# Two helices against a flagellar protein: a case study in interface design

The target was the flagellar basal-body/hook protein C-terminal domain-containing protein from Spartinivicinus, possibly one domain of a longer chain. The binder was an 89-residue minibinder made of two helices joined by a histidine-rich loop. Every structure and outcome below was computed, not measured: these are a prediction model's expectations, and real binding may differ.

Target sequence: MQVNSAFGAGLAGIQRGMQGLQASAETIAEANARDSFSMNKITEAIVDLKVNKHTVEASAKVIKAADENMGTLIDTLA

Starting design: MKKKKKKKKKKKRLKLLKKAKRAAEFALRNLQRYINNLIKSIHHHHHHHHKKEIVEILKEIAEFFEDLIKDLKELIKIIDDKIINIINA

In the starting model, the binder lay against a largely helical target surface. Lysines 6, 9 and 10, near the start of binder helix 1, rested their side chains against target Ile74, and the first two also reached Leu77. Arg13 formed a salt bridge with target Asp67, while Leu16 and Ala20 met target Phe7. Farther along, Ala27 and Leu31 touched target Met18, and Ser41 and His45 hydrogen-bonded to target Asn32. Binder helix 2 set Ile57, Ile61, Phe64 and Phe65 against a mostly nonpolar stretch from target Ile28 to Lys53, then ran on to Lys82, which was paired with target Asp67. This design was the first current lead, and each candidate was compared with the lead of its moment.

## 1. p.Asn30Lys

The first candidate carried p.Asn30Lys in helix 1 and was predicted to impair binding, so the lead stayed. Asn30 had only grazed target Met18, whereas Lys30 hydrogen-bonded to target Gln22. The contacts do not explain the loss: a gained hydrogen bond did not bring a better prediction.

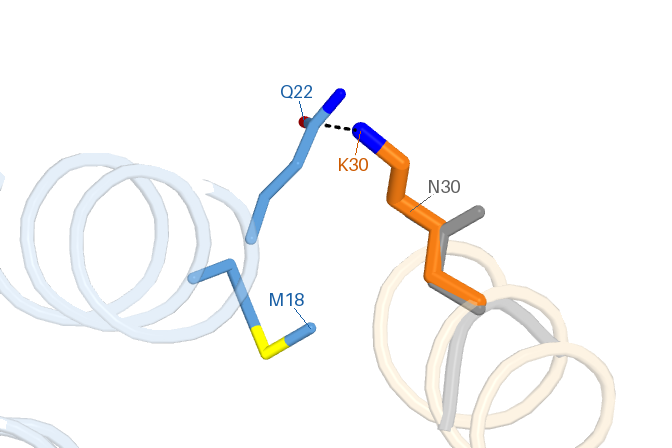
p.Asn30Lys near target Met18 and Gln22, with the old side chain in gray, the new one in orange and the target residues in blue. Each close-up shows one of several predicted models, with close polar atoms joined by dashes; a bond that most other predictions lack is treated as absent in the text.

## 2. p.Lys6Glu + p.Arg13Tyr + p.His45Thr

This candidate combined p.Lys6Glu and p.Arg13Tyr in helix 1 with p.His45Thr in the loop. Binding was predicted to be impaired, and the lead was kept. Glu6 lost target Ile74 but kept Leu77. Tyr13 gave up the salt bridge with target Asp67 for a hydrogen bond, and gained Phe7. Thr45 kept the hydrogen bond to target Asn32. Losing positive charge near Asp67 may have contributed, but the three substitutions were not separated.

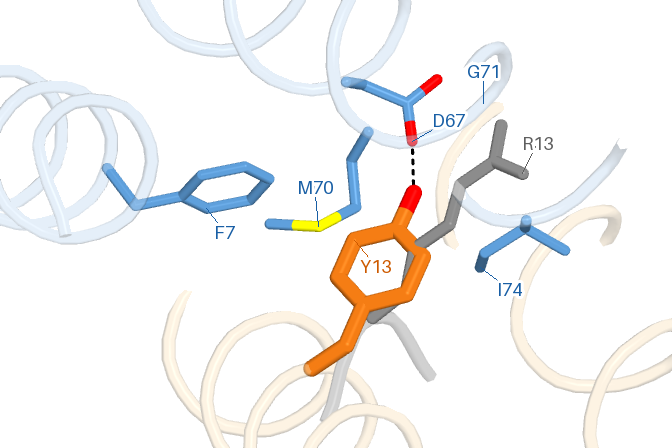
p.Arg13Tyr with target Phe7, Asp67, Met70, Gly71 and Ile74.

## 3. p.Lys82Arg

Near the end of helix 2, p.Lys82Arg was predicted to improve binding, and this candidate became the current lead. Lys82 had paired with target Asp67 alone. Arg82 formed salt bridges with both Asp67 and Glu68, and its side chain hydrogen-bonded to the backbone of target Lys64. The likely reason is charge: arginine stays positive and here served two acidic residues instead of one.

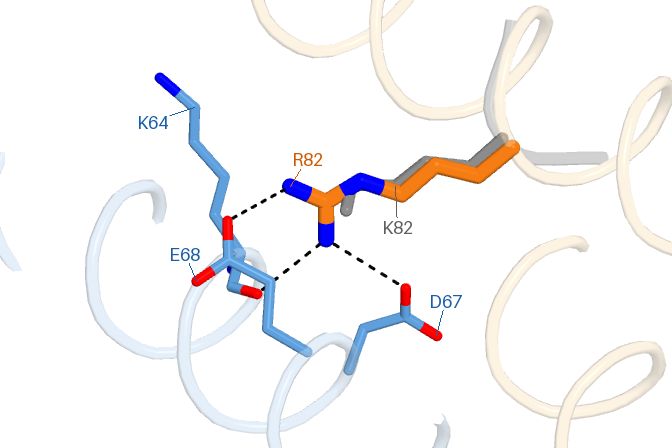
p.Lys82Arg with target Lys64, Asp67 and Glu68.

## 4. p.Leu31Phe

With p.Leu31Phe, in the middle of helix 1, the next candidate was predicted to impair binding and was set aside. Phe31 kept the contact with target Met18 and added Leu21, and binder Tyr34 gained a hydrogen bond to target Gln22. Elsewhere, Arg13 lost target Gly71 and Ala20 lost Phe7. The larger aromatic ring may have fitted less well than leucine, despite its extra contact.

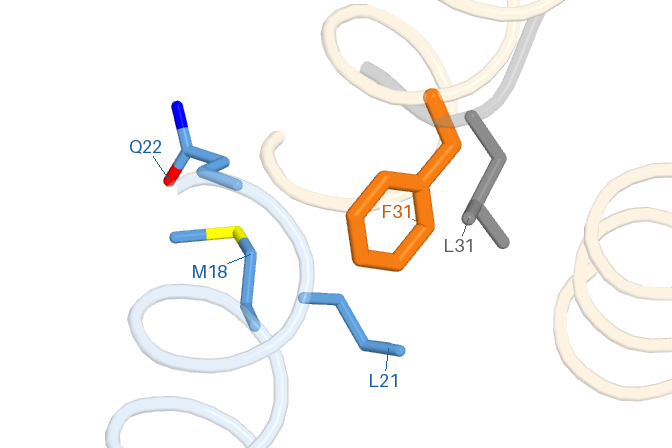
p.Leu31Phe with target Met18, Leu21 and Gln22.

## 5. p.Tyr34Met + p.His47Lys + p.Ile61Ala

Three substitutions came together here: p.Tyr34Met in helix 1, p.His47Lys in the loop and p.Ile61Ala in helix 2. Predicted binding was essentially unchanged, and the lead stayed. Met34 kept target Gln22 and Ala25 and added Leu21. Position 47 had no steady target contact before or after. Ala61 only skimmed target Ile28, Ile46 and Leu49, which Ile61 had covered well. Gains by binder Ile57 and Phe65 may have offset that smaller side chain.

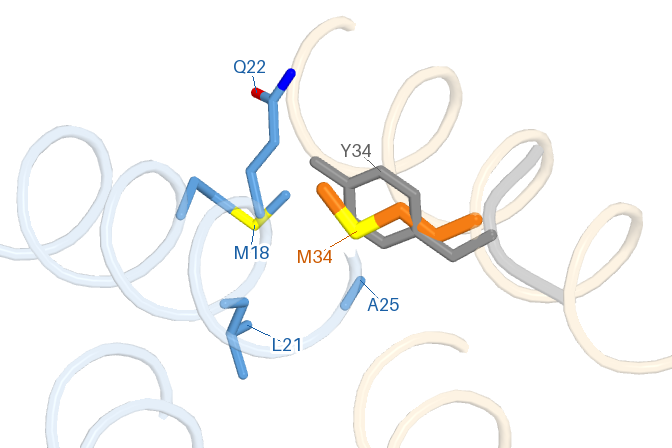
p.Tyr34Met with target Met18, Leu21, Gln22 and Ala25.

## 6. p.Lys19Trp

The substitution p.Lys19Trp, in helix 1, was predicted to impair binding severely, and the lead did not change. Lys19 had lain against target Leu11. For Trp19 the model gave no trustworthy placement, so its contacts cannot be read. Tryptophan's bulk is a plausible cause.

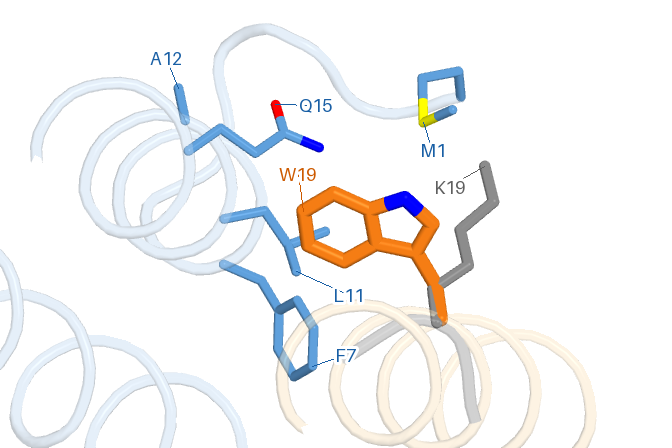
p.Lys19Trp, laid onto the earlier design's pose, near target Met1, Phe7, Leu11, Ala12 and Gln15.

## 7. p.Ala27Glu

In helix 1, p.Ala27Glu was predicted to impair binding by a wide margin, and the candidate was dropped. Ala27 had sat against target Met18, a nonpolar neighbor. The model did not settle on a dependable pose for Glu27, leaving no new contacts to interpret. A larger, charged side chain probably suited this nonpolar spot poorly.

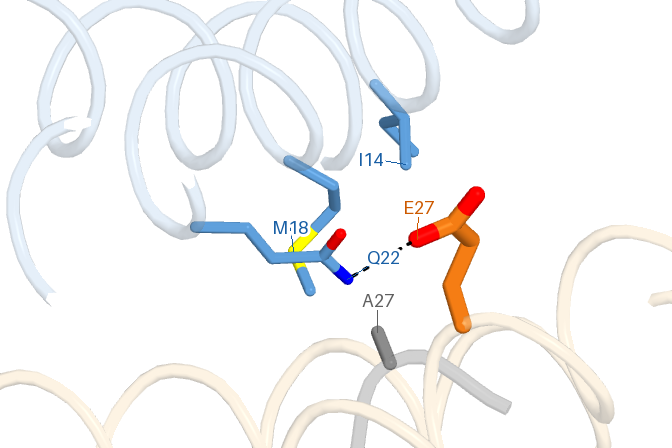
p.Ala27Glu near target Ile14, Met18 and Gln22.

## 8. p.Arg82His

Position 82 was revisited with p.Arg82His, which was predicted to impair binding severely, leaving the lead in place. Arg82 had bridged target Asp67 and Glu68 and hydrogen-bonded to the backbone of Lys64. No reliable pose emerged for His82. Histidine is shorter and usually mostly uncharged at neutral pH, so it probably could not replace arginine beside two acids.

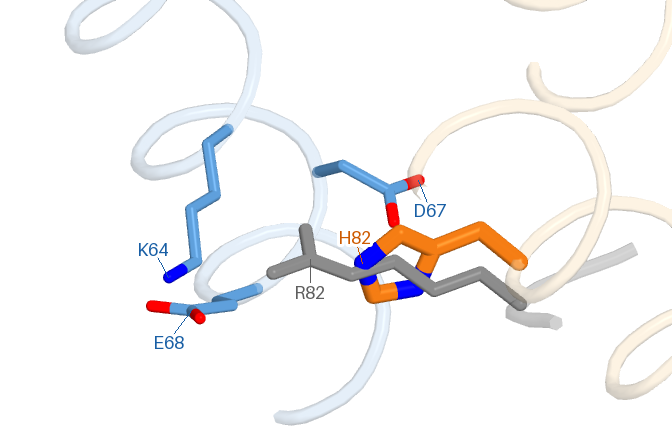
p.Arg82His near target Lys64, Asp67 and Glu68.

## 9. p.Ala23Val

The candidate with p.Ala23Val, in helix 1, was predicted to improve binding and became the current lead. Ala23 had made only slight contact with target Leu11 and Ile14, while Val23 met both firmly. Binder Ala20 lost its contact with target Ile63. The gain probably reflects a somewhat larger nonpolar side chain meeting two nonpolar residues.

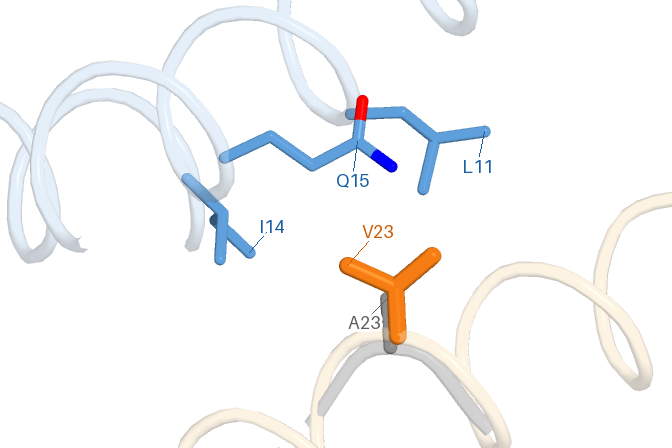
p.Ala23Val with target Leu11, Ile14 and Gln15.

## 10. p.Lys12His

Near the start of helix 1, p.Lys12His was predicted to leave binding about the same, and the lead was retained. Lys12 had no lasting target contact, and His12 formed a hydrogen bond to target Asn4. That one polar contact apparently added little.

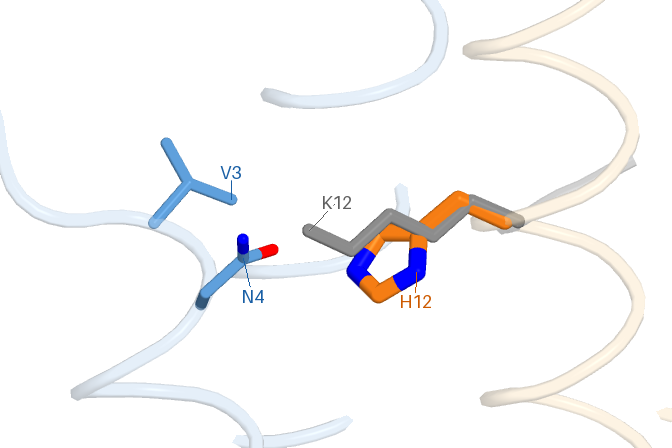
p.Lys12His near target Val3 and Asn4.

## 11. p.Lys10Asn

One position in the lysine-rich stretch changed in p.Lys10Asn, which was predicted to impair binding severely; the lead stood. Yet Asn10 still touched target Ile74, as Lys10 had. Binder Lys6 lost a side-chain hydrogen bond to the backbone of target Leu77, and Arg82 gained contact with Asp67. These modest shifts do not explain so large a loss.

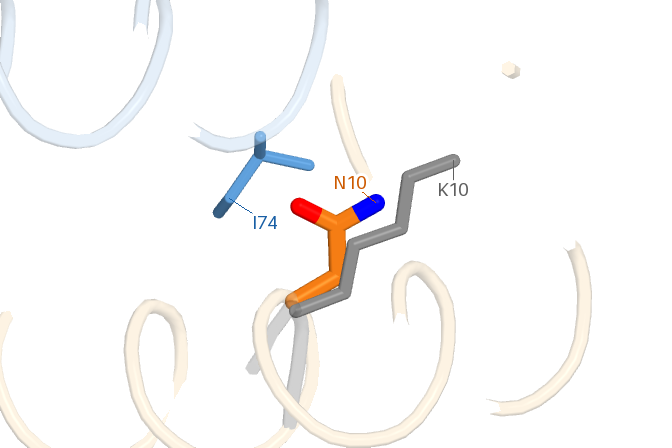
p.Lys10Asn beside target Ile74.

## 12. p.Lys9Gly + p.Ala20Thr + p.Leu58Gln

This candidate joined p.Lys9Gly and p.Ala20Thr in helix 1 to p.Leu58Gln in helix 2. It was predicted to impair binding, so the lead was unchanged. Gly9 nearly lost target Ile74 and gave up Leu77, and binder Lys6 lost its contacts with both. Thr20 traded target Phe7 for Leu11 and Ile63. Gln58 formed hydrogen bonds to Asn32 and to the backbone of Ile28. Weaker cover over Ile74 and Leu77 may have mattered, but the substitutions were not tested singly.

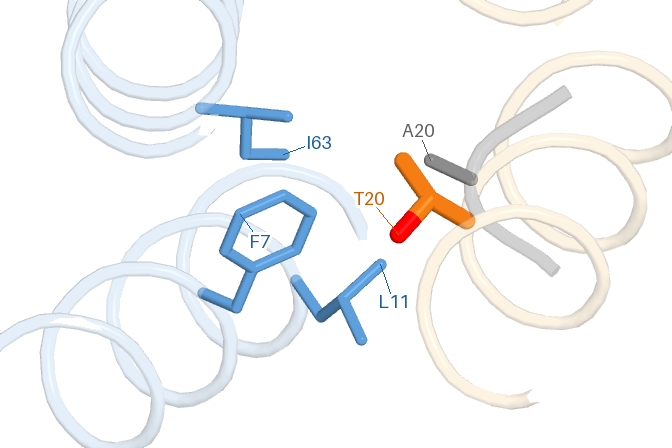
p.Ala20Thr with target Phe7, Leu11 and Ile63.

## 13. p.Ser41Ala + p.Leu58Gln + p.Leu75Phe

Here p.Ser41Ala, near the end of helix 1, was combined with p.Leu58Gln and p.Leu75Phe in helix 2. Binding was predicted to improve, and this candidate became the current lead. Ala41 lost the hydrogen bond to target Asn32, but Gln58 made one there and another to the backbone of Ile28. Phe75 kept target Ala60 and Lys64 and added Ile63. Binder Leu38 also gained Ile28 and Ala29. The added polar and nonpolar contacts may both have helped, though no single substitution can take the credit.

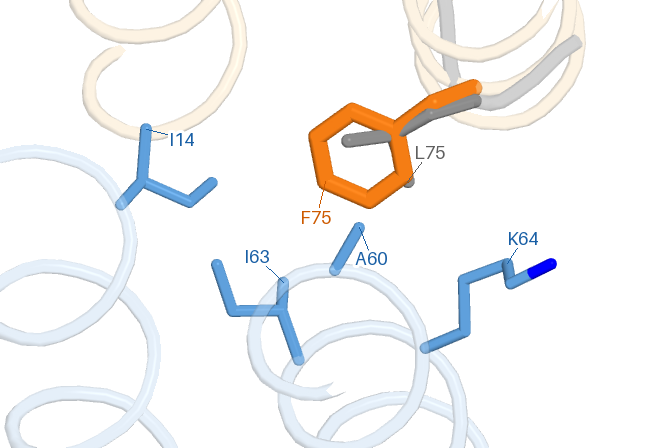
p.Leu75Phe with target Ile14, Ala60, Ile63 and Lys64.

## 14. p.Leu16Arg

In helix 1, p.Leu16Arg was predicted to leave binding about the same, and the lead held. Leu16 had met target Phe7 and Met70; Arg16 kept only Phe7. Retaining that contact may have limited the cost of exchanging a nonpolar side chain for a charged one.

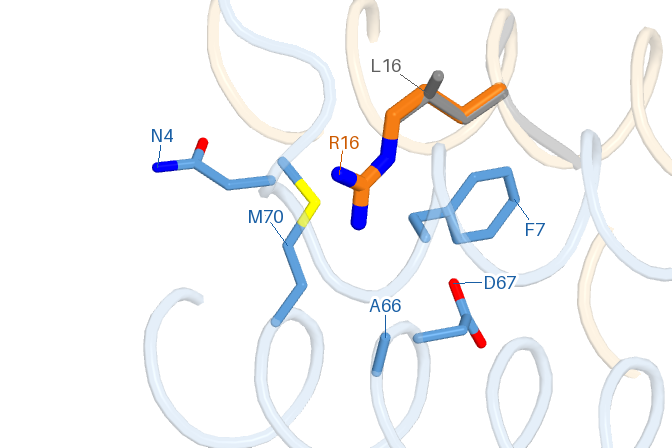
p.Leu16Arg near target Asn4, Phe7, Ala66, Asp67 and Met70.

## 15. p.Lys10Ala

Position 10 was tried again, now as p.Lys10Ala, with no real change in predicted binding and no change of lead. Lys10 had rested on target Ile74, which the smaller Ala10 scarcely reached. That contact therefore seems dispensable, and its loss cannot be what made asparagine so costly here.

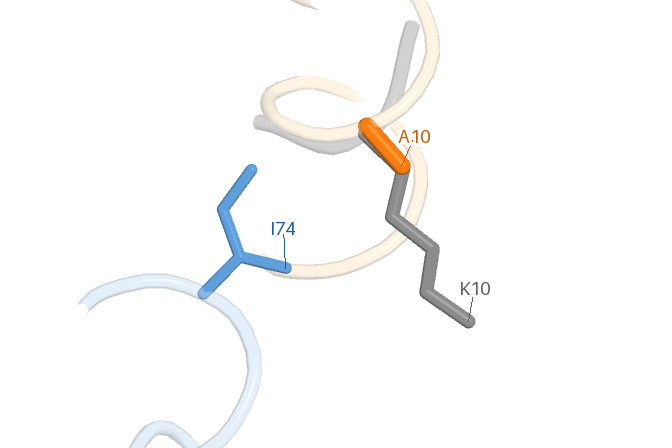
p.Lys10Ala beside target Ile74.

## 16. p.Lys12His

The substitution p.Lys12His returned, this time on the newer lead, and binding was again predicted to be about the same; the lead stayed. Lys12 had only brushed target Asn4, and His12 held no steady contact. The earlier hydrogen bond did not recur, in keeping with a position of little influence.

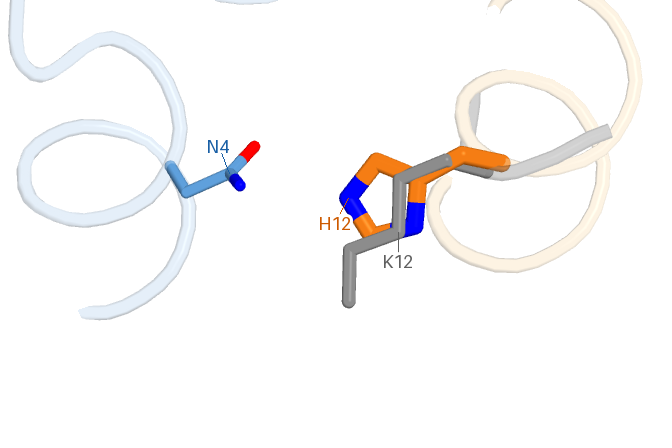
p.Lys12His near target Asn4 in the newer lead.

## 17. p.Arg13Lys + p.Tyr34Phe + p.Arg82Glu

Two helix 1 substitutions, p.Arg13Lys and p.Tyr34Phe, accompanied p.Arg82Glu in helix 2. The candidate was predicted to impair binding and did not replace the lead. Lys13 kept the salt bridge with target Asp67 but lost Gly71 and Ile74. Phe34 kept Leu21, Gln22 and Ala25 and added Met18. Glu82 lost the salt bridges with Asp67 and Glu68 and placed a negative charge near Asp67. That repulsion is a likely contributor, though not an isolated cause.

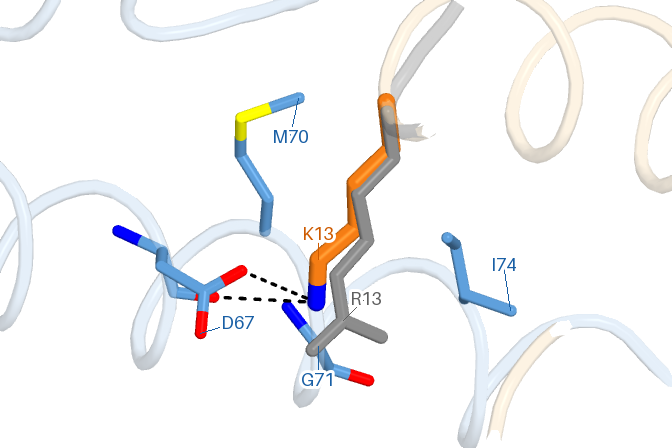
p.Arg13Lys with target Asp67, Met70, Gly71 and Ile74.

## 18. p.Leu68Met

In helix 2, p.Leu68Met was predicted to make little difference to binding, and the lead remained. Leu68 had touched target Lys53 and Glu57; Met68 kept Lys53 and reached Leu21 and Val56 instead of Glu57. Binder Arg13 lost target Met70. Similar size and nonpolar character probably made the exchange tolerable.

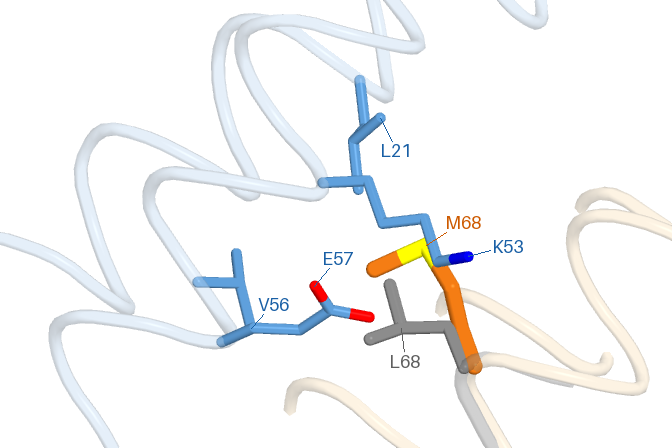
p.Leu68Met with target Leu21, Lys53, Val56 and Glu57.

## 19. p.Lys9Gln

The substitution p.Lys9Gln, in helix 1, was predicted to leave binding about the same, and the lead was not replaced. Gln9 kept target Ile74 but lost Leu77, which binder Lys5 now covered. That compensation may explain the small effect.

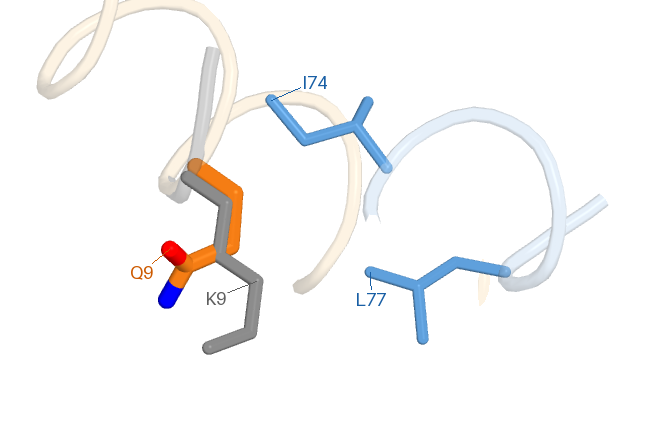
p.Lys9Gln with target Ile74 and Leu77.

## The final design

The overall best was the lead established by p.Ser41Ala + p.Leu58Gln + p.Leu75Phe, which also carried p.Lys82Arg and p.Ala23Val. It was predicted to bind far better than the starting design, and the model was confident of its interface.

Final design: MKKKKKKKKKKKRLKLLKKAKRVAEFALRNLQRYINNLIKAIHHHHHHHHKKEIVEIQKEIAEFFEDLIKDLKEFIKIIDDRIINIINA

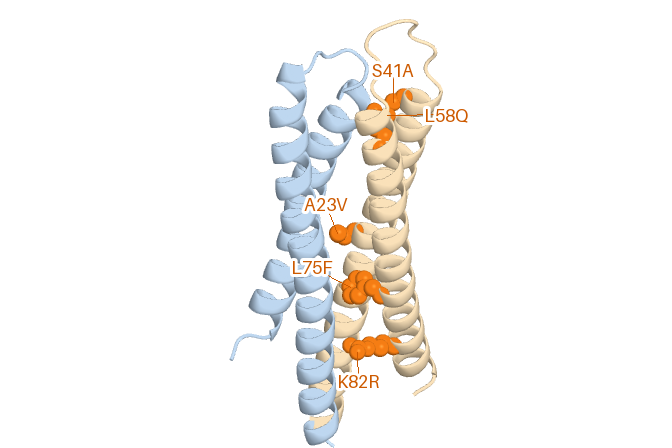
The whole final complex, with the target in pale blue, the binder in pale orange and the side chains that differ from the start as orange spheres.

## What this target wants from a binder

The predictions favor a long, positively charged side chain at binder position 82, facing target Asp67 and Glu68. Arginine was favored over lysine, histidine fared far worse, and glutamate appeared in a losing combination. Arg13 also pairs with Asp67, but its replacements were tested only alongside other substitutions, so its importance is less certain.

Along the middle of helix 1, size and polarity matter. Position 23 favors valine over alanine against target Leu11 and Ile14. Near target Met18, the predictions favor keeping alanine at 27 and leucine at 31, and avoiding glutamate and phenylalanine there, respectively. Tryptophan at 19 and lysine at 30 are also best avoided.

In helix 2, nonpolar side chains cover target Ile28, Ile42, Ile46 and Leu49, and position 68 accepts either leucine or methionine. Gln58 offers hydrogen bonds to Asn32 and the backbone of Ile28, while Phe75 covers Ala60 and Ile63. Both belong to the final design, but their separate value is unproven: Gln58 also appeared in a losing combination.

The start of helix 1 is more forgiving. Histidine at 12, glutamine at 9 and alanine at 10 changed little, as did arginine at 16. Asparagine at 10 is the warning: it kept its contact yet was predicted to be very costly. Counting contacts is not enough; charge, size and surroundings must suit the target too.